# Reading a nanobody's interface with LolB

A tyrosine on one strand of LolB, an outer-membrane lipoprotein, sits against the CDR2 loop of our starting nanobody. Nearby lie an acidic helix and strands that mix charged and hydrophobic side chains. All structures and binding effects here are computed and would need experiments to confirm them.

The target: MKHAPVILVCLMLMLQGCATQPDRAPTEPGRSAEAISNWILTGKLGVTRGKRRDFVAINRWNQEGNRYDIQLSSTLFGLGAARLSGSHDRVILEQGDERYVANNPEALIEDALGLALPLQALQWWVRGLPAPEQPAIRIRTSDDGQARLFTQHGWQVKLSRFQRHHGFELPGRIDLQRENLHIRLVITSWHLN

The starting binder: EVQLQASGGGFVQPGGSLRLSCAASGYTSGIYAMGWFRQAPGKEREFVSAINLRLPNKTYYADSVKGRFTISRDNSKNTVYLQMNSLRAEDTATYYCAPSTFILNPYNEESYDYWGQGTQVTVSS

In silico complex, binder last:
């Protein structure tokens, strides 16, 4: 009898202590996802426009500061590999023997693939962060607390399936909606350098 | 309204040549590619060739036509051409062209928005 009340009080105190100290939360500035500047991810990009759906594998997305190197392939009908590399003001797209150079990565991706992919903002969203150039608006958390939603750069953004990777809470799924276009990125692995 | 005009088919002997053309109208923006598909009687429609309308020299070919067929476009029009050389009996089919606003998989017929009437190509001795 005397041991059960002490054990219960200790458990309740430890739970209350852990639950009531939000300053230990993952939002700590020194450990925030903003500190992640180098990574490698793999995943799958699903694109839906009206009734049409297609999928692209992200075989490797290597990011080093502002520089990226993204290797893509389609899983259907033997579509070849494509490689997208560059920075915010220069991009190279390679596919087979073809090579295209531009100074606007989003425009090149749209011209090459018919996809309005917001690559510069996506580099932040994959880390669970809004992009810094514009304020995010309508920022909210889902009723179950498992998703973060906001609007930025004209996209409705939903970040979900958060899991811990190397001490950071990172989304496993990013949903982007604009008009009749829906883009879903499912991240299958992370390597933080 | 979208209109597709595929033309240039006909009868030709093996080893001969034909040039197909396709014009798409009714699309004022958002067309990123034009594709050619073919269907022989009793067979499924199959990919032949496609061309990106936004980037220079970005073309796609089925393995069975590489080196024999050349796709091209008129930069001033939404018109594409398919030059078919060294034609074989197996190239006999109805040829269809279609526009796409979605080019992630140019080999997939489901990537194309609208199919007009085809043009018949017959390769026979």
């Amino acid at each position: 009898m005397k041991h059960a009340p002490v054990i219960l009080v200790c458990l309740m105190l430890m739970l209350q202590g852990c639950a009531t100290q939000p300053d230990r939360a993952p939002t700590e500035p020194g450990r925030s996802a903003e500190a992640i500047s180098n990574w490698i991810l793999t995943g799958k990009l699903g694109v839906t426009r009206g009734k049409r759906r297609d999928f692209v594998a992200i075989n490797r997305w290597n990011q080093e500061g502002n520089r990226y190197d993204i290797q893509l392939s389609s899983t259907l009908f033997g579509l070849g590999a494509a490689r997208l590399s560059g920075s915010h003001d220069r991009v190279i797209l390679e596919q087979g023997d073809e090579r295209y150079v531009a100074n606007n990565p989003e425009a090149l991706i749209e011209d090459a693939l018919g996809l309005a992919l917001p690559l510069q903002a996506l580099q932040w969203w994959v880390r669970g962060l809004p992009a810094p150039e514009q304020p995010a608006i309508r920022i909210r958390t889902s009723d179950d607390g498992q998703a973060r939603l906001f609007t930025q750069h004209g996209w409705q953004v939903k970040l979900s399936r958060f899991q811990r990777h190397h001490g950071f809470e990172l989304p496993g799924r990013i949903d982007l909606q604009r008009e009749n276009l829906h883009i879903r990125l499912v991240i299958t692995s992370w390597h933080l350098n | 309204e979208v209109q597709l005009q595929a033309s240039g088919g006909g009868f030709v002997q093996p080893g001969g040549s034909l040039r197909l053309s396709c014009a798409a109208s009714g699309y004022t923006s958002g067309i990123y590619a034009m594709g050619w598909f073919r269907q022989a009687p009793g067979k499924e429609r199959e990919f032949v060739s496609a061309i990106n309308l936004r980037l220079p020299n970005k073309t796609y070919y089925a393995d069975s036509v590489k080196g024999r067929f050349t796709i091209s476009r008129d930069n001033s029009k939404n018109t594409v051409y398919l030059q078919m050389n060294s034609l074989r009996a197996e190239d006999t089919a109805t040829y269809y062209c279609a526009p796409s606003t979605f080019i992630l998989n140019p080999y997939n017929e489901e990537s194309y928005d609208y199919w007009g009437q085809g043009t018949q190509v017959t390769v026979s001795s």

Numbering runs sequentially along each chain, not by an antibody scheme. Each mutant makes its swaps in the running best, initially the starting binder.

## The strands facing CDR2 and CDR3

The binder's Pro56 rests on LolB's Tyr100 and hydrogen-bonds to it through the backbone. How would binding shift with Pro56Trp? It would probably weaken sharply. No reliable pose emerges, perhaps because tryptophan is too bulky and frees a backbone that proline restrains.

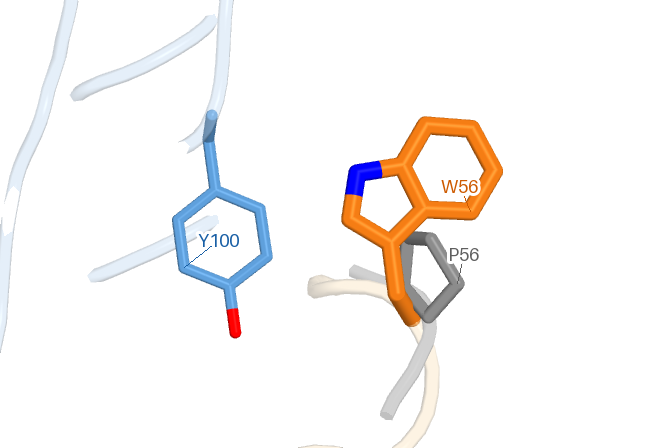
Pro56Trp beside LolB's Tyr100, with the old side chain gray, the new one orange and target residues blue. Only one of the repeated predictions is pictured each time, with dashes for its possible hydrogen bonds; the discussion ignores those that don't recur across predictions.

In CDR3, Leu104 nestles among the target's Val47, Asp54, Val56 and Leu113. What does Leu104Arg do to predicted affinity? It falls steeply, and the model cannot place the binder with confidence. Burying a charge among mostly hydrophobic neighbors is the likely cost.

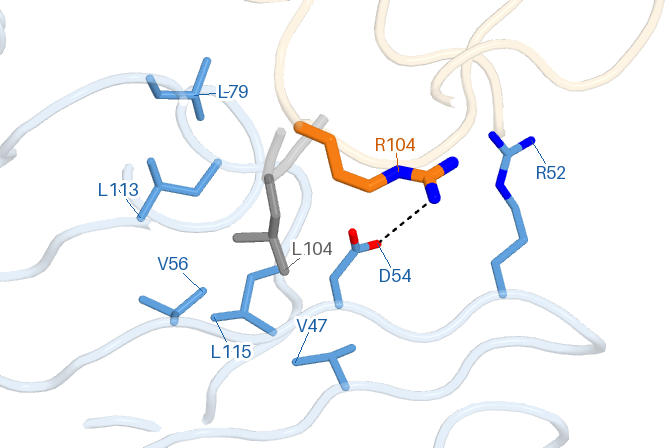
Leu104Arg near LolB's Val47, Asp54, Val56 and Leu113.

The binder's Thr101 makes a backbone hydrogen bond to LolB's Arg49, while Tyr107 leans on LolB's Leu79. Is Thr101Glu + Tyr107Gly better, worse or a tie? Better, by prediction, and it becomes the running best. Glu101 forms a salt bridge with Arg49, and Gly107 only grazes the target's Phe77 and Leu79. Charge pairing may help, though the swaps' effects cannot be separated.

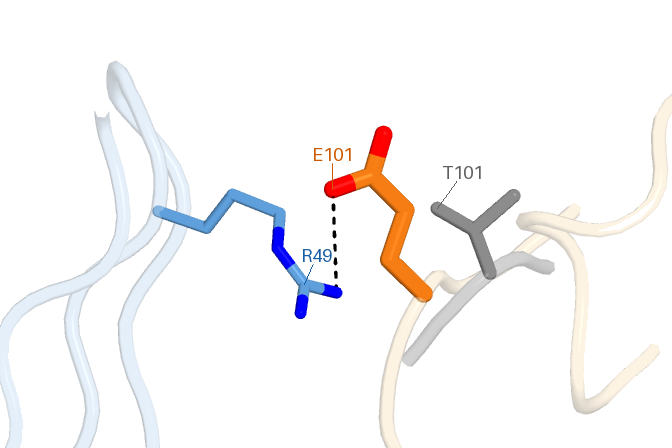
Thr101Glu beside LolB's Arg49.

The binder's Leu104 now also touches LolB's Leu115. What is the net effect of Leu104Phe? A predicted loss. The ring reaches further, to the target's Leu45 and Phe55, so lost contacts do not explain it. Leucine's shape may simply fit better.

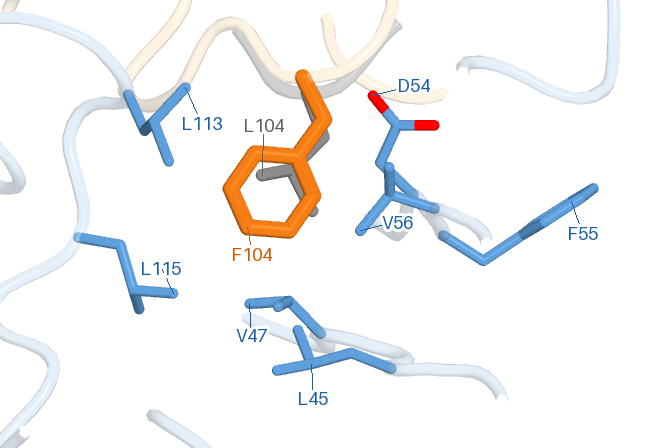
Leu104Phe among LolB's Leu45, Val47, Phe55, Val56 and Leu113.

## The helix and its neighbors

CDR1's Tyr32 hydrogen-bonds to the target's Glu110 and touches its Asp111 and Gly114, while Pro56 still holds LolB's Tyr100. Is Tyr32Asn + Pro56Leu a gain in affinity? No, predicted affinity drops heavily. Asn32 only brushes Gly114, and Leu56 scarcely reaches Tyr100. Losing proline is a plausible cause, though both swaps loosen contacts.

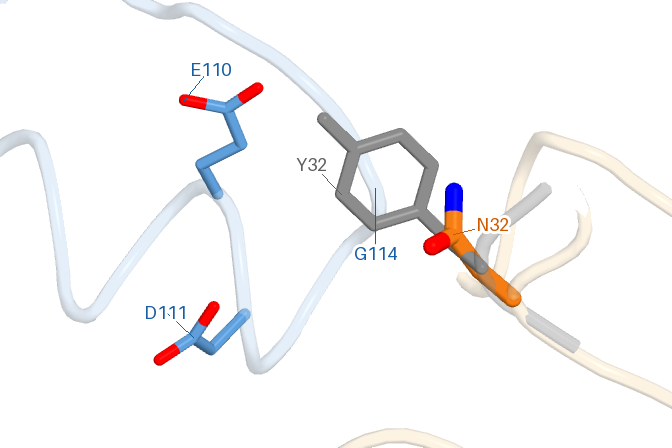
Tyr32Asn near LolB's Glu110, Asp111 and Gly114.

The binder's Leu55 lies against LolB's Tyr100, Asp111 and Ala112, and its Asn105 hydrogen-bonds to LolB's Asp54 and Ser74. Would Leu55Tyr + Asn105Lys be a step backward? Yes, a long one in the model, which finds no dependable pose. Either larger side chain could crowd its site.

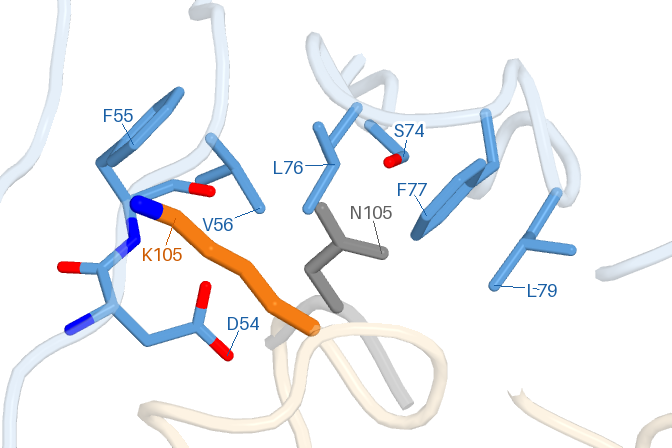
Asn105Lys, overlaid on the earlier design's pose, near LolB's Asp54, Ser74 and Leu76.

How would binding shift with just Leu55Ile, at that same spot between strand and helix? It would likely weaken. Isoleucine keeps leucine's partners, but the binder's Pro56 lets go of LolB's Tyr100. Branching closer to the backbone may nudge the loop aside.

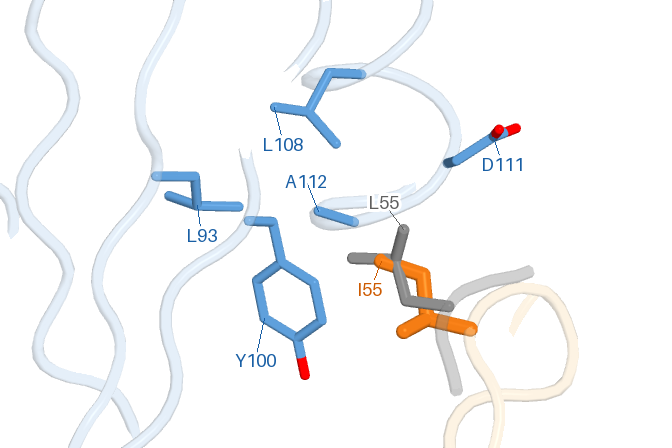
Leu55Ile among LolB's Tyr100, Asp111 and Ala112.

Next to Leu104 and its hydrophobic patch, the binder's Ile103 touches LolB's Ala112 and shares a backbone hydrogen bond with LolB's Leu113. How does predicted affinity respond to Ile103Pro + Leu104Val? It falls a long way. Pro103, which has no amide hydrogen, loses that bond, and the shorter Val104 misses the target's Val47 and Leu115. Both losses could matter.

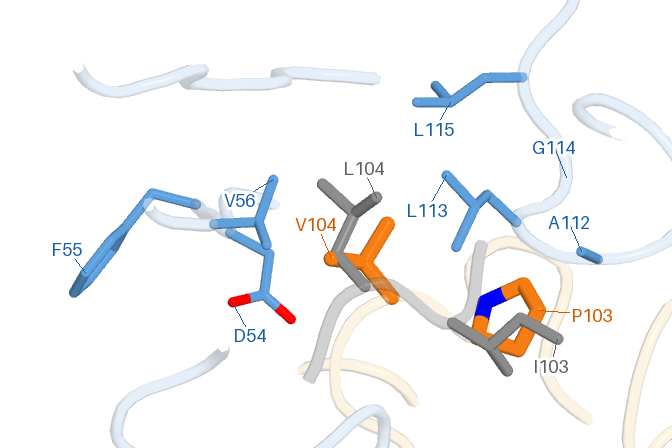
Ile103Pro + Leu104Val near LolB's Asp54, Val56, Ala112 and Leu113.

While Leu55 sits by the helix, the binder's Asp113 forms a salt bridge with LolB's Arg52. Is Leu55Asn + Asp113Ile better, worse or level? Far worse in the prediction, with no trustworthy pose. One swap makes a hydrophobic contact polar and the other removes a charge pair, so either may be responsible.

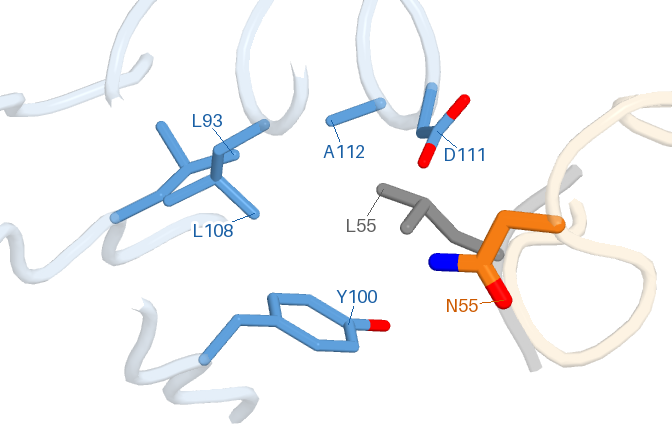
Leu55Asn near LolB's Tyr100, Leu108, Asp111 and Ala112.

The binder's Tyr112 also reaches the target's Arg52, through a backbone hydrogen bond. What is the net effect of Leu55Ile + Tyr112Phe? A large predicted loss. Pro56 again leaves LolB's Tyr100, and Phe112 makes no lasting target contact. Leu55Ile alone costs less, suggesting that the missing hydroxyl matters, although the contacts do not show how.

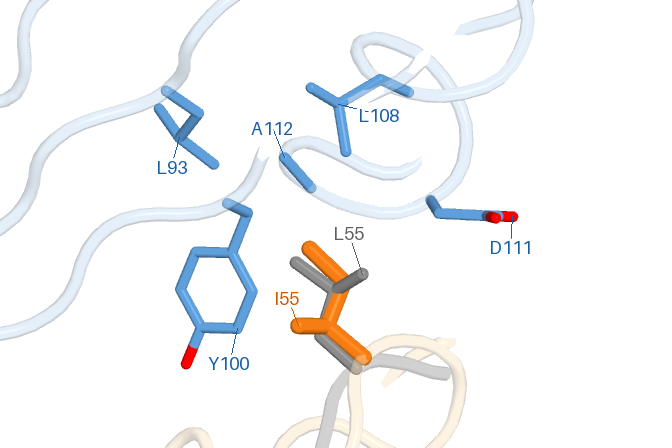
Leu55Ile near LolB's Leu93, Tyr100, Asp111 and Ala112.

## Polar edges and the Leu79 loop

The binder's Arg54 forms a salt bridge with LolB's Asp111, and Asn105 bonds to LolB's Asp54 and Ser74. Does Arg54Lys + Asn105Thr gain affinity? No, it is expected to reduce it. Lys54 touches Asp111 without the bridge, and Thr105 bonds to Asp54 but no longer to Ser74. Even similar side chains may lack the necessary reach.

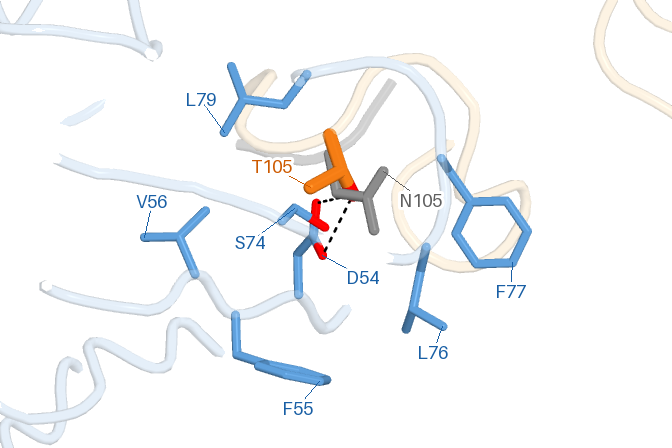
Asn105Thr near LolB's Asp54, Ser74 and Leu79.

In CDR3, Pro106 rests against the target's Leu79. Would Pro106Met set the binder back? Yes, modelled binding worsens greatly. Methionine finds no steady partner, and the neighboring Asn105 loses its backbone bond to LolB's Asp54. Proline probably holds this turn in shape.

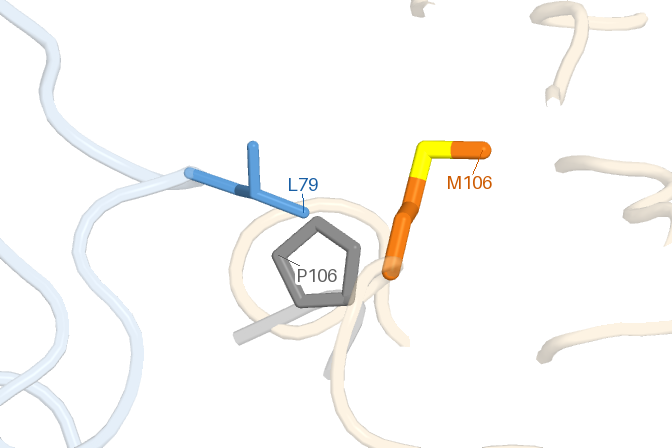
Pro106Met beside LolB's Leu79.

In CDR2, Lys58 lies along LolB's Gln95 and Tyr100. How would binding shift with Lys58Asn? It would probably strengthen, and this mutant becomes the running best. Asn58 hydrogen-bonds to Gln95, and the binder's Asn57 now meets LolB's Glu98. A short amide may suit this edge better than a long, flexible lysine.

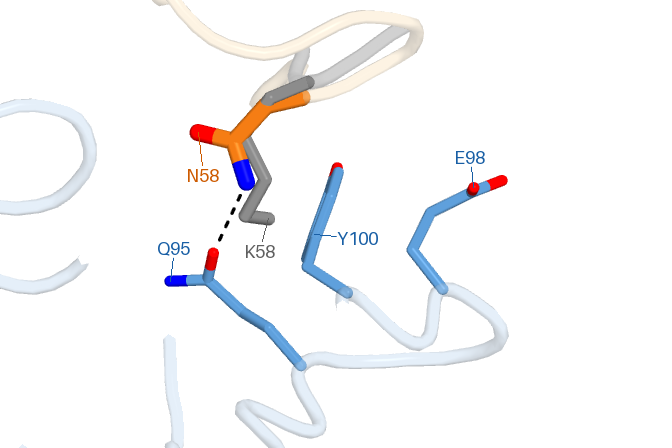
Lys58Asn near LolB's Gln95, Glu98 and Tyr100.

## Between the strands and the helix

The binder's Phe102 spreads across LolB's Val47, Arg49, Asp54, Leu115 and their neighbors, while Leu55 still meets Tyr100 and the helix. What happens to predicted affinity with Leu55Gly + Phe102Ala? It plunges, leaving no convincing pose. Both swaps strip away hydrophobic surface, presumably leaving gaps.

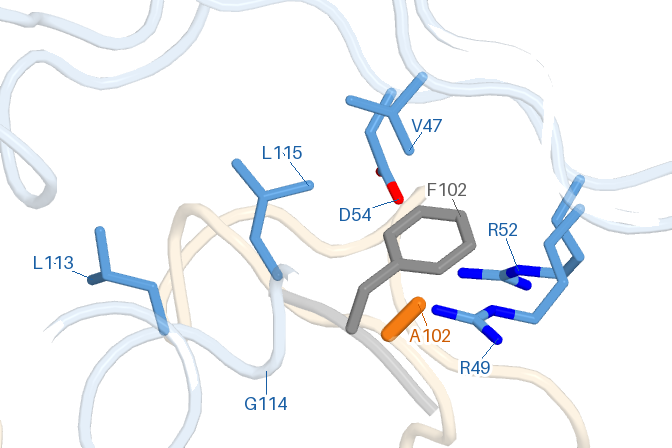
Phe102Ala near LolB's Val47, Arg49, Asp54 and Leu115.

The binder's Tyr32 still bonds to LolB's Glu110, and Ile103 pairs backbones with LolB's Leu113. Is Tyr32Asn + Ile103Asn better, worse or a tie? It is predicted to be better and becomes the running best. Asn32 hydrogen-bonds to the backbone of the target's Glu110 and Asp111. Asn103 keeps the Leu113 bond and adds one to the backbone of LolB's Ala112.

Amides may suit the free backbone groups at this helix end, though neither swap is tested alone. Tyr32Asn's earlier poor showing may therefore owe more to Pro56Leu.

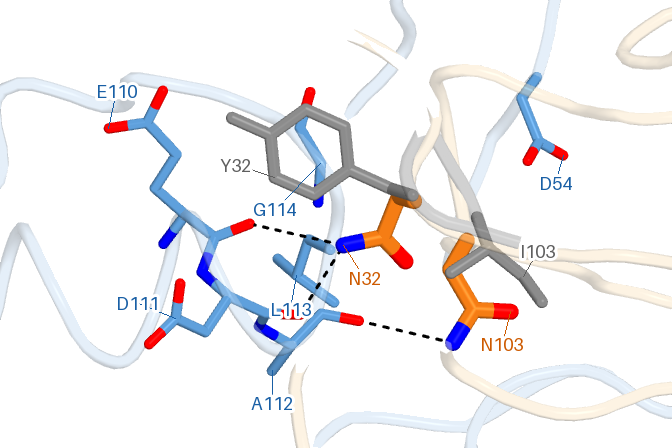
Tyr32Asn + Ile103Asn by LolB's Glu110, Asp111, Ala112 and Leu113.

The binder's Asn58 now only skims LolB's Gln95 and Tyr100, while Leu104 remains against LolB's Val47, Val56 and Leu113. What is the net effect of Asn58Lys + Leu104Phe? A loss in predicted binding. Both new residues add contacts, but Asn103 loses its bond to the target's Ala112. The result agrees with the earlier single swaps, which favor asparagine and leucine here.

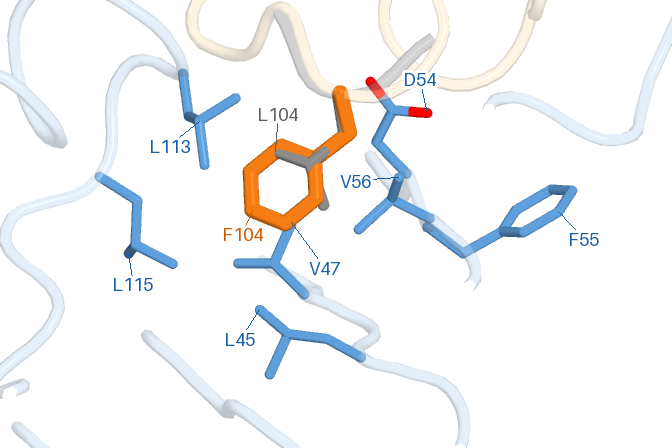
Leu104Phe among LolB's Leu45, Val47, Val56, Leu113 and Leu115.

## What LolB wants from a binder

The best design overall carries Tyr32Asn + Lys58Asn + Thr101Glu + Ile103Asn + Tyr107Gly. It has a confidently modelled interface and is predicted to bind far better than the start.

Its sequence: EVQLQASGGGFVQPGGSLRLSCAASGYTSGINAMGWFRQAPGKEREFVSAINLRLPNNTYYADSVKGRFTISRDNSKNTVYLQMNSLRAEDTATYYCAPSEFNLNPGNEESYDYWGQGTQVTVSS

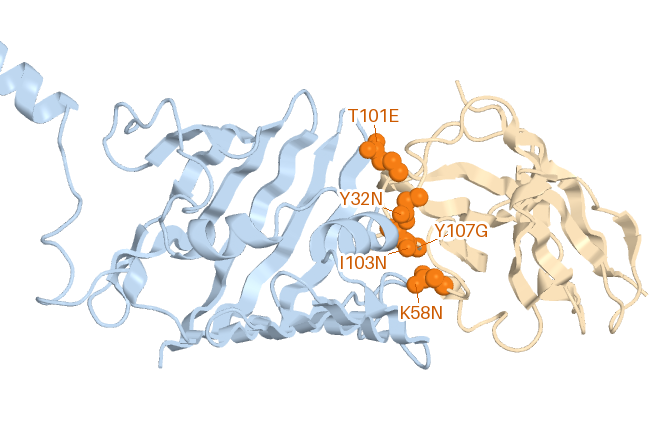
The final complex, with LolB pale blue, the binder pale orange and side chains that differ from the start as orange spheres.

The predictions favor a closely fitted hydrophobic core: the binder's Leu55 between LolB's Tyr100 and helix, Leu104 against LolB's Val47, Val56 and Leu113, and probably Phe102 alongside. They also favor prolines at binder positions 56 and 106, likely for loop shape.

Around that core, the favored design places acidic Glu101 and Asp113 opposite LolB's Arg49 and Arg52. Its asparagines at 32 and 103 meet the helix backbone, Asn105 bonds to LolB's Asp54 and Ser74, and Asn58 sits near LolB's Gln95. It also retains Arg54 and Tyr112. Apart from Asn58, these choices rest on paired swaps and are less certain.

The predictions argue against charge or extra bulk at binder position 104, branching near the backbone at 55 or 104, and replacing either proline. Above all, they favor a good fit over simply touching more of the target.